An alanine near the end of a helix, contacted by both antibody chains, lay at the centre of the site on the target, a TfoX N-terminal domain-containing protein from Leifsonia. The binder was an antibody Fv. All structures and all changes in binding described here came from computation, not experiment.

Target sequence: MLTVRERFDDIVAAFVGLPGVTPPIAAGPRRFGSDAVRVNGSVFCMISSGERFVVKLPAQRVDELIAASTGEPFRAGRKSPMRQWLVVTDTAPGIWEALAQEAYEFTAGERG

Starting Fv: VH: EVTLKESGPALVKPTQTLTLTCTFSGFSLSTILTGVGWIRQPPGKALEWLANIWYNDKIYYNPSLKNRLTISKDTSKNQVVLTMTNMDPVDTATYYCARSLNGLLMVWGQGTMVTVSS VL: DIQMTQSPSSLSASVGDRVTITCLASEDINYYLAWYQQKPGKAPKLLIYAGAQLKSGVPSRFSGSGSGTDYTLTISSLQPEDFATYYCQQGNRSSSTFGGGTKVEIK

Predicted complex (target, then binder):
């Protein structure tokens, strides 16, 4: 059984070879974005401060995944959820990899 | 927990074909972006990558050895098989399999020593 | 083929020393660099991947740095269990190349 951090290591390892991907920033004190993977400078997946895996997806896709009990709204301390972000709660093998791939494609396709 | 184990003969005669099996657990080769790699290490020498096989059936070999290597997988058995033809005493090494993610060798087997001699 | 030149090939150090090992790639490898530790008779263990990412469970005295062609592994205060051989590795889905290794020995 992999821990949340061990599973995230696997996600980072799997994606750092794809076009435009940069790994999390490892140097210095922990800061926001220290546990984030970026494509073309934009975060597409990360570990939140509560040790939860979070992905950036289109808002409609987030709604679908919440309805399917695959994840929960990501609030980042706000009262209202951030609409393009999903906390992934499904622990089934391969789910994190599949959602990270969707997030990569979504974020790489944005002009942002 | 991810584990891998190499199995095969400890002794091979020159010119024979070596067949090694990697049996693993804790992951599946059907999972996107996942692969298994083979690496060898002659006694007292550096590590040398041999081959990778990926979830999508892509296969890559070390160019210096590609004419001697064949890799295959049986996803239902969680096994990867490596064959190496025309063995020579210089091929004496410990052979490892490892779970690979994008070429990074995340978890290694314990290795199996293969001696090539008359 | 990418060539990896690792230096030094060996070094002697004392417990508490700062140790630096370098790896030079023949071309820009864009952070596709990992560091492994291997103790005698054991399989290598991944320490650092993607140039500077510390694998979970690895002590914080290990760090990686560098970019482009030049990469460095640093052990900030060597411990008795750190006497081992260290390898850098460049790899992607289609190819992989290891450095020649650096043996860290007790002085």

Residues were numbered sequentially along each chain, and those of the antibody are marked heavy or light. The target helix presented acidic Asp9 and Asp10, then a nonpolar stretch from Val12 to Val16 that included the central Ala14. The following loop carried Pro23 and Pro24, and a second helix supplied Glu97 and Gln101. Each variant was compared with the reference, the best design at that point, beginning with the starting Fv.

Heavy Leu33Phe enlarged a CDR-H1 residue that rested on target Ala14 and Phe15. Computed against the reference, the substitution was flat for binding and was not kept. The ring preserved both contacts and also reached Gln101, suggesting that there was room for an aromatic group but little to gain from bulk alone.

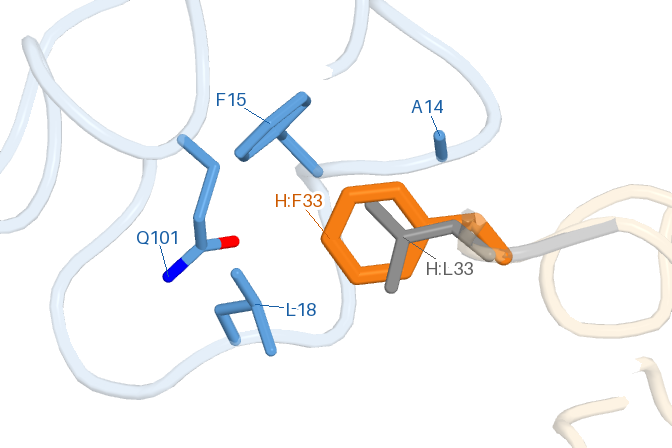
Heavy Leu33Phe is shown with the old side chain in gray, the new one in orange, and target Ala14, Phe15, Leu18 and Gln101 in blue. Dashes in these pictures mark polar contacts in a single prediction; the discussion ignores those that don't recur across predictions.

Heavy Leu33Gly removed the same side chain from target Ala14 and Phe15. This variant was predicted to bind worse and was dropped. No reliable pose emerged, although lost nonpolar packing and a more flexible loop were plausible causes.

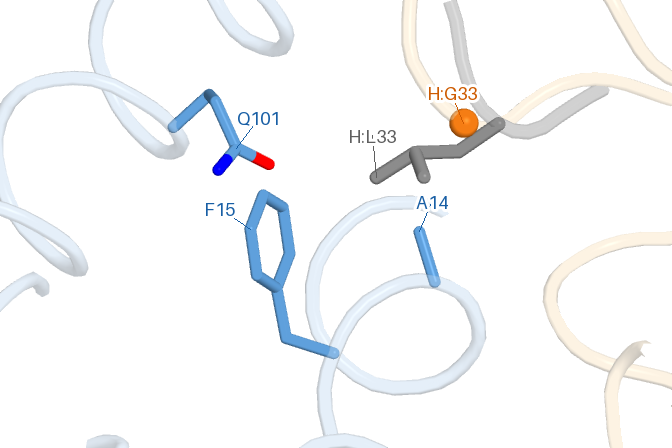
Heavy Leu33Gly is shown with target Ala14, Phe15 and Gln101.

In CDR-H3, heavy Asn102Met replaced a short amide lying against target Ala14 with a longer, nonpolar side chain. The substitution was predicted to disfavor complex formation, and asparagine stayed. The model could not place this variant with confidence, so no contacts were available to explain the result.

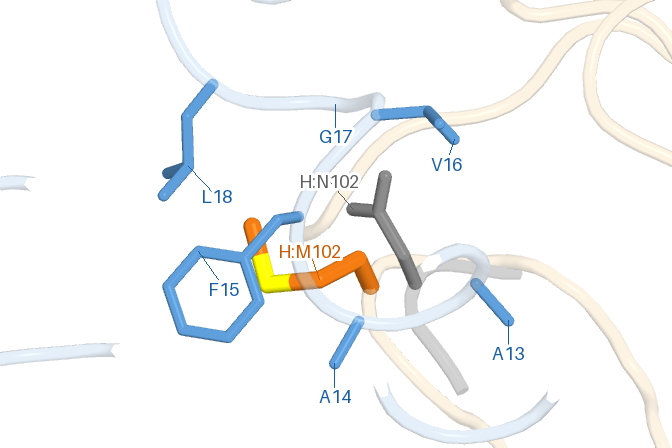
Heavy Asn102Met is shown beside the target segment from Ala13 to Leu18.

Light Tyr49Phe removed the hydroxyl from a framework residue that hydrogen-bonded to target Asp9 and lay against Asp9 and Val12. It produced much tighter predicted binding, and the variant became the reference. The phenyl ring covered Asp9, Val12 and Ala13. Hydrogen bonds to the target backbone also shifted: heavy Asn102 gained one to Ala14 and light Asn30 one to Val21, while light Tyr32 and light Arg93 lost theirs to Val16 and Ala14. The hydroxyl may have cost more in desolvation than its bond returned, or held the Fv in a less favorable position.

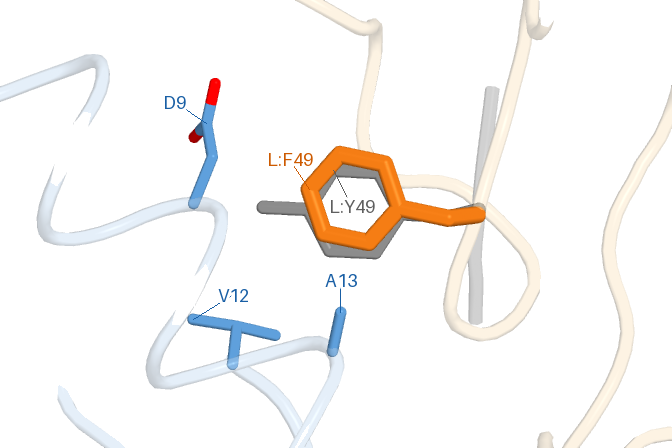
Light Tyr49Phe is shown with target Asp9, Val12 and Ala13.

Light Gln53Met altered a CDR-L2 residue that touched target Pro24 and hydrogen-bonded to its backbone. The computed effect was positive for binding, and the substitution joined light Phe49 in the reference. Methionine gave up the hydrogen bond but spanned Val12 and Pro24, while light Ser56 lost a bond to Asp9. A flexible, nonpolar side chain probably suited the hydrophobic surface between the target's helix and loop.

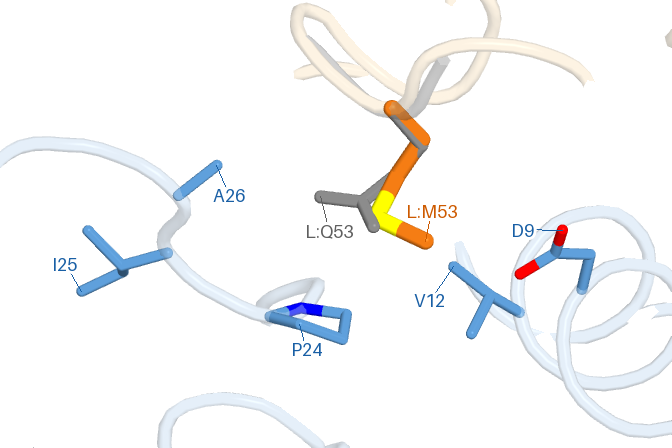
Light Gln53Met is shown with target Asp9, Val12, Pro24 and Ile25.

Heavy Leu33Ile moved the branch point of a side chain that now contacted target Ala14, Phe15 and Leu18. The variant bound far worse in the model and was discarded. Isoleucine touched Ala14 and Glu97 but missed Phe15 and Leu18. Heavy Ile32 also lost Gln101 and heavy Leu101 lost Ala14, although heavy Asn102 gained a bond to the Val16 backbone. Branching next to the backbone apparently fitted poorly and disturbed neighboring packing.

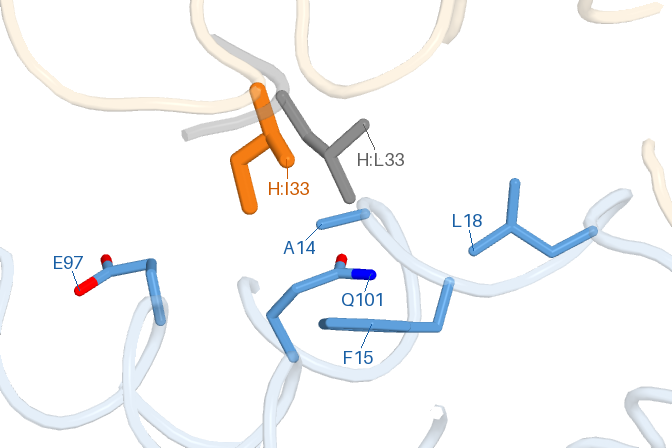
Heavy Leu33Ile is shown with target Ala14, Phe15, Leu18 and Glu97.

Light Tyr31Val shortened a CDR-L1 residue that leaned on target Pro23. The prediction left complex formation essentially unaffected, and tyrosine was retained. Valine made no consistent target contact, and the bonds from heavy Asn102 to Ala14 and light Asn30 to Val21 disappeared. New contacts from light Ser56 to target Arg5 and Asp9 may have compensated.

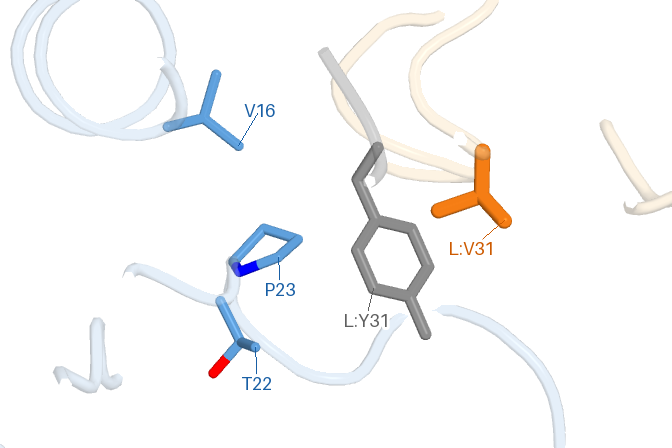
Light Tyr31Val is shown with target Val16, Thr22 and Pro23.

Heavy Asn102Ile put a branched hydrocarbon in place of the amide that touched target Ala14 and now bonded to its backbone. The result was much weaker predicted binding, so the reference stood. The pose was too uncertain to interpret, but an isoleucine side chain cannot hydrogen-bond and may have crowded the end of the helix.

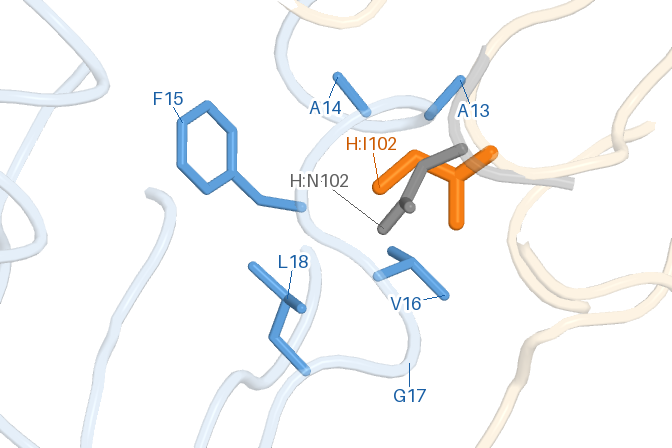
Heavy Asn102Ile is shown beside target residues Ala13 to Leu18.

Heavy Leu101Trp enlarged a CDR-H3 residue seated on target Asp10, Ala13 and Ala14. Relative to the reference, it was computed to be negative for binding and was not adopted. Tryptophan kept those contacts, hydrogen-bonded to Asp10 and reached Glu97. However, heavy Asn102 lost its hold on Ala14 and light Asn30 its bond to Val21, suggesting that the indole was accommodated at the expense of other positions.

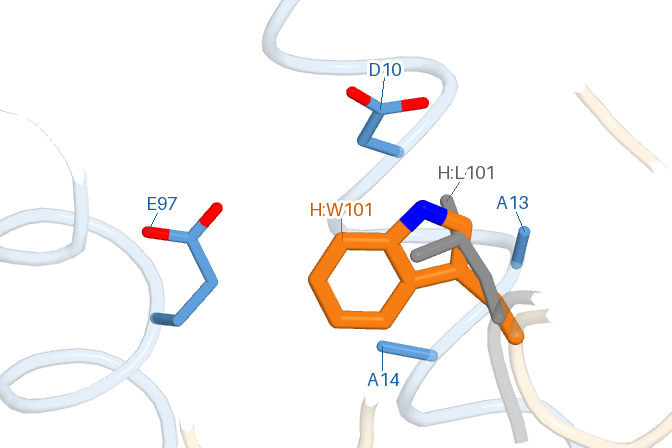
Heavy Leu101Trp is shown with target Asp10, Ala13, Ala14 and Glu97.

Light Phe49Tyr returned the hydroxyl to the ring covering target Asp9, Val12 and Ala13, this time with light Met53 present. The variant was predicted to bind far worse, and phenylalanine remained. The bond to Asp9 re-formed, but light Met53 lost Val12, light Tyr31 lost Pro23 and light Asn30 lost its bond to Val21. Satisfying the hydroxyl seemed to compromise the light chain's fit elsewhere.

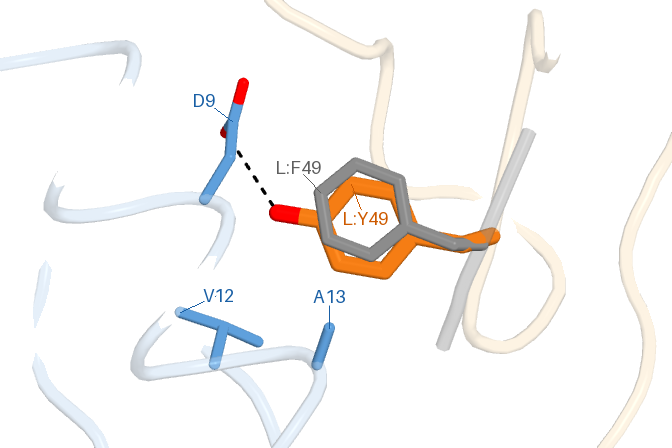
Light Phe49Tyr is shown with target Asp9, Val12 and Ala13.

Light Leu54Glu introduced a negative charge at a CDR-L2 position that only grazed target Asp9. In the model, complex formation was largely unaffected, and the substitution was not carried forward. Glutamate was equally peripheral, probably too loosely associated with Asp9 for repulsion to matter.

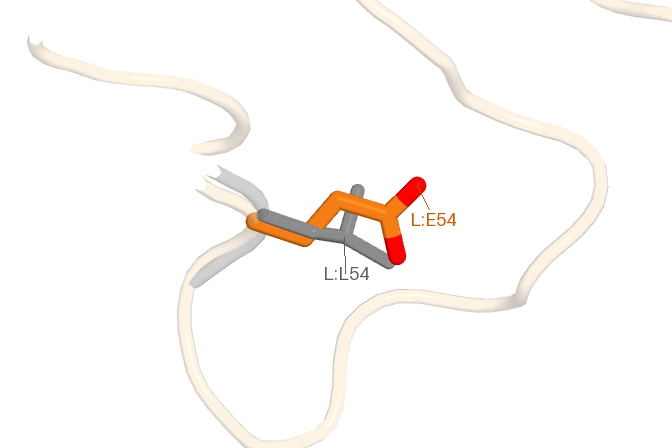
Light Leu54Glu is shown with no target residue near enough to be drawn.

Heavy Asn102Ser placed a smaller polar group where the amide bonded to the backbone of target Ala14. It produced roughly unaltered predicted binding, and asparagine was kept. Serine bonded to the backbone of Ala13, Ala14 and Gly17. Light Ser56 gained bonds to Asp9, while light Tyr32 and light Ala50 lost contact with Val16. Either small polar residue appeared able to engage the backbone groups exposed where the helix ended.

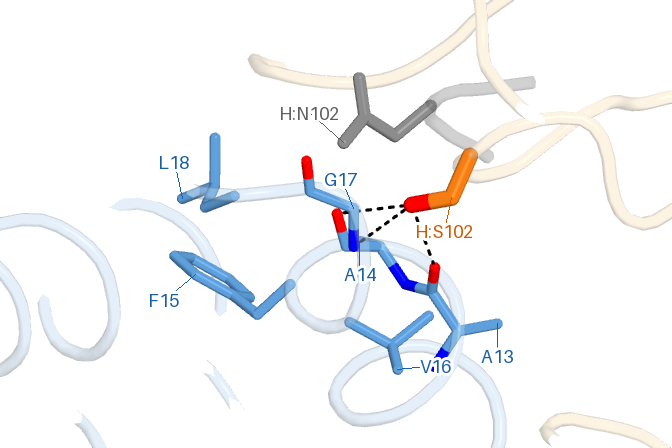
Heavy Asn102Ser is shown beside target residues Ala13 to Leu18.

Heavy Ile32Arg brought a positive charge to a CDR-H1 position nestled against target Glu97 and Gln101. The computed effect was strongly negative for binding, and the variant was set aside. Arginine only brushed those residues and formed no salt bridge, while heavy Thr31 lost Glu97 and heavy Leu101 lost Ala14. Compact packing probably mattered more here than complementary charge.

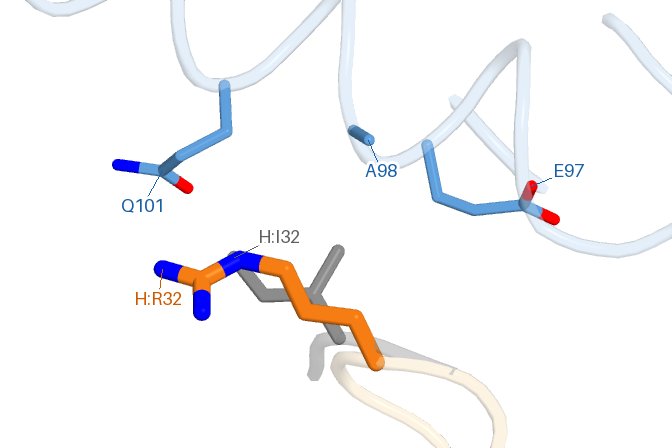
Heavy Ile32Arg is shown with target Glu97, Ala98 and Gln101.

Heavy Leu33His exchanged the leucine on target Ala14, Phe15 and Leu18 for a polar ring. The variant was predicted to bind better and became the reference. Histidine gave up Ala14, kept Phe15 and Leu18, and hydrogen-bonded to Gln101; light Ser56 also gained contact with target Glu6. Because phenylalanine had reached Gln101 without benefit, albeit in an earlier reference, the hydrogen bond was a likely source of the gain.

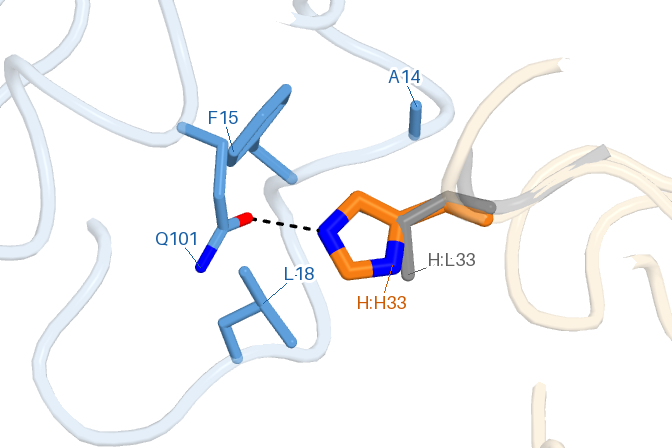
Heavy Leu33His is shown with target Ala14, Phe15, Leu18 and Gln101.

Light Phe49Tyr was then examined alongside heavy His33, again altering the ring on target Asp9, Val12 and Ala13. It was predicted to disfavor complex formation and was not kept. Tyrosine bonded to Asp9, but light Met53 lost Val12 while gaining Pro23, and the contacts of light Asn30 with Val21 and light Tyr31 with Pro23 again vanished. The recurring losses supported an effect of the hydroxyl on how the light chain sat.

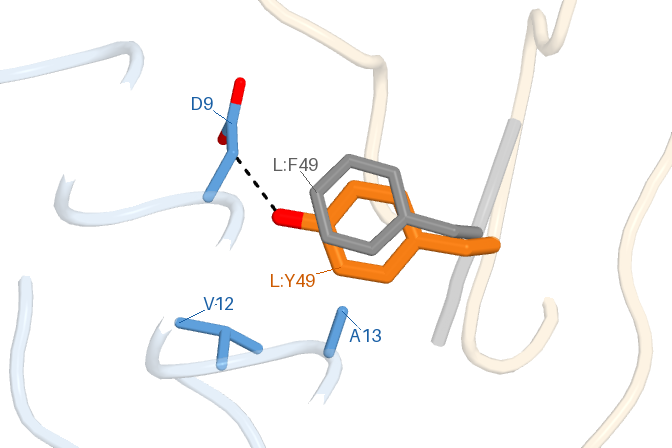
Light Phe49Tyr is shown beside target Asp9, Val12 and Ala13.

Light Tyr32Arg replaced a CDR-L1 ring lying over target Val16 and Gly17. Modelled binding was about the same, and the reference was unchanged. Arginine touched both residues, presumably through its aliphatic portion. Changes elsewhere, including a bond gained from heavy Asn102 to Val16 and one lost from light Asn30 to Val21, may have cancelled out.

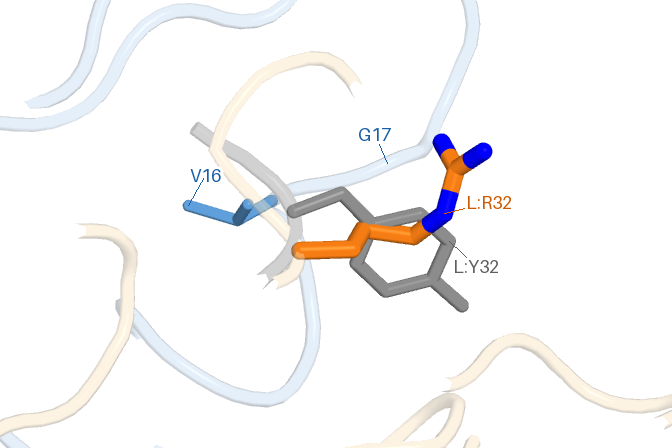
Light Tyr32Arg is shown with target Val16 and Gly17.

Heavy Asn102Tyr substituted a large aromatic group for the amide bonded to target Ala14. Computed against the reference, it was strongly negative for binding and was discarded. Tyrosine lay across Ala14, Gly17 and Leu18 without bonding to their backbone, and light Asn30 lost its bond to Val21. Added surface apparently could not replace a short-reach hydrogen bond, consistent with the methionine, isoleucine and serine variants.

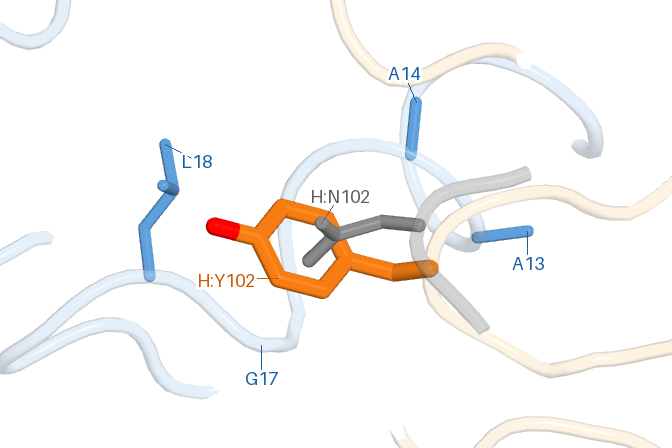
Heavy Asn102Tyr is shown with target Ala13, Ala14, Gly17 and Leu18.

Heavy Ile32Ser put a small polar residue where isoleucine met target Glu97 and Gln101. The variant was predicted to bind far worse, and isoleucine stayed. Serine held no stable contact with the target, and little else changed beyond heavy His33 touching Ala14. As with arginine, lost packing against the second helix was the likely cause.

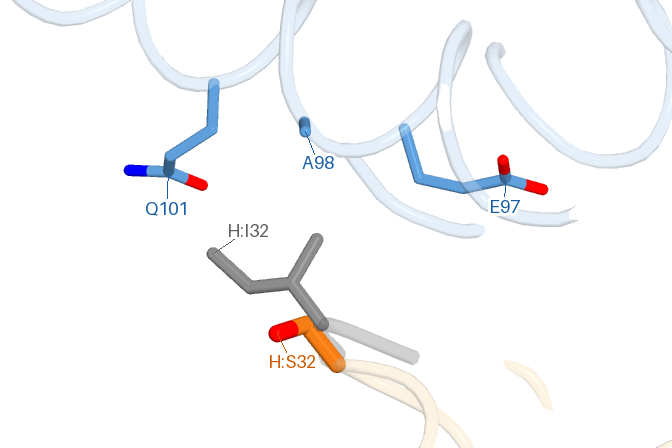
Heavy Ile32Ser is shown with target Glu97, Ala98 and Gln101.

The best design overall combined heavy Leu33His with light Tyr49Phe/Gln53Met. It was predicted to bind far better than the starting Fv, and its interface was modelled with confidence.

Final Fv: VH: EVTLKESGPALVKPTQTLTLTCTFSGFSLSTIHTGVGWIRQPPGKALEWLANIWYNDKIYYNPSLKNRLTISKDTSKNQVVLTMTNMDPVDTATYYCARSLNGLLMVWGQGTMVTVSS VL: DIQMTQSPSSLSASVGDRVTITCLASEDINYYLAWYQQKPGKAPKLLIFAGAMLKSGVPSRFSGSGSGTDYTLTISSLQPEDFATYYCQQGNRSSSTFGGGTKVEIK

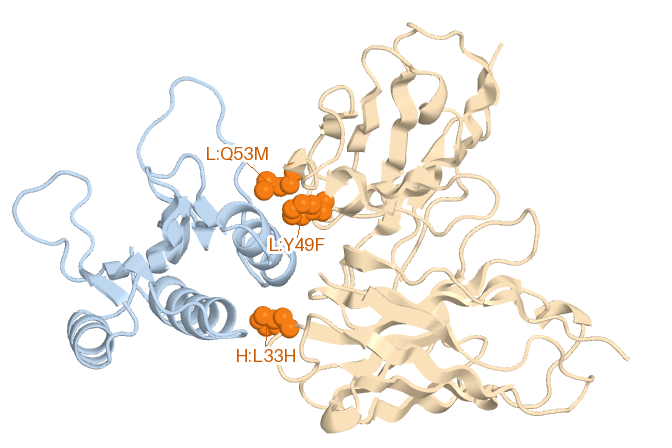
The final complex is shown with the target in pale blue, the Fv in pale orange and the side chains that differ from the start as orange spheres.

Taken together, the predictions favored nonpolar cover around target Val12, with phenylalanine at light 49 and methionine at light 53 reaching across to Pro24. In the heavy chain they favored isoleucine at 32 against Glu97 and Gln101, histidine at 33 to combine packing on Phe15 and Leu18 with a bond to Gln101, and leucine at 101 over Ala13 and Ala14. Heavy 102 was best served by a small hydrogen-bonding residue, asparagine or serine, at the end of the helix. A salt bridge from heavy Arg99 to target Asp10 and contacts from heavy Leu104 and Met106 to Ala13 were present in both the starting and final designs but were not tested. Light 31, 32 and 54 each tolerated the one substitution tried.

The predictions disfavored tyrosine at light 49, arginine or serine at heavy 32, glycine or isoleucine at heavy 33, tryptophan at heavy 101, and bulky or nonpolar residues at heavy 102. Added hydrogen bonds to target Asp9 or Asp10 brought no predicted benefit when they came with a poorer fit along the rest of the helix and its adjoining loop.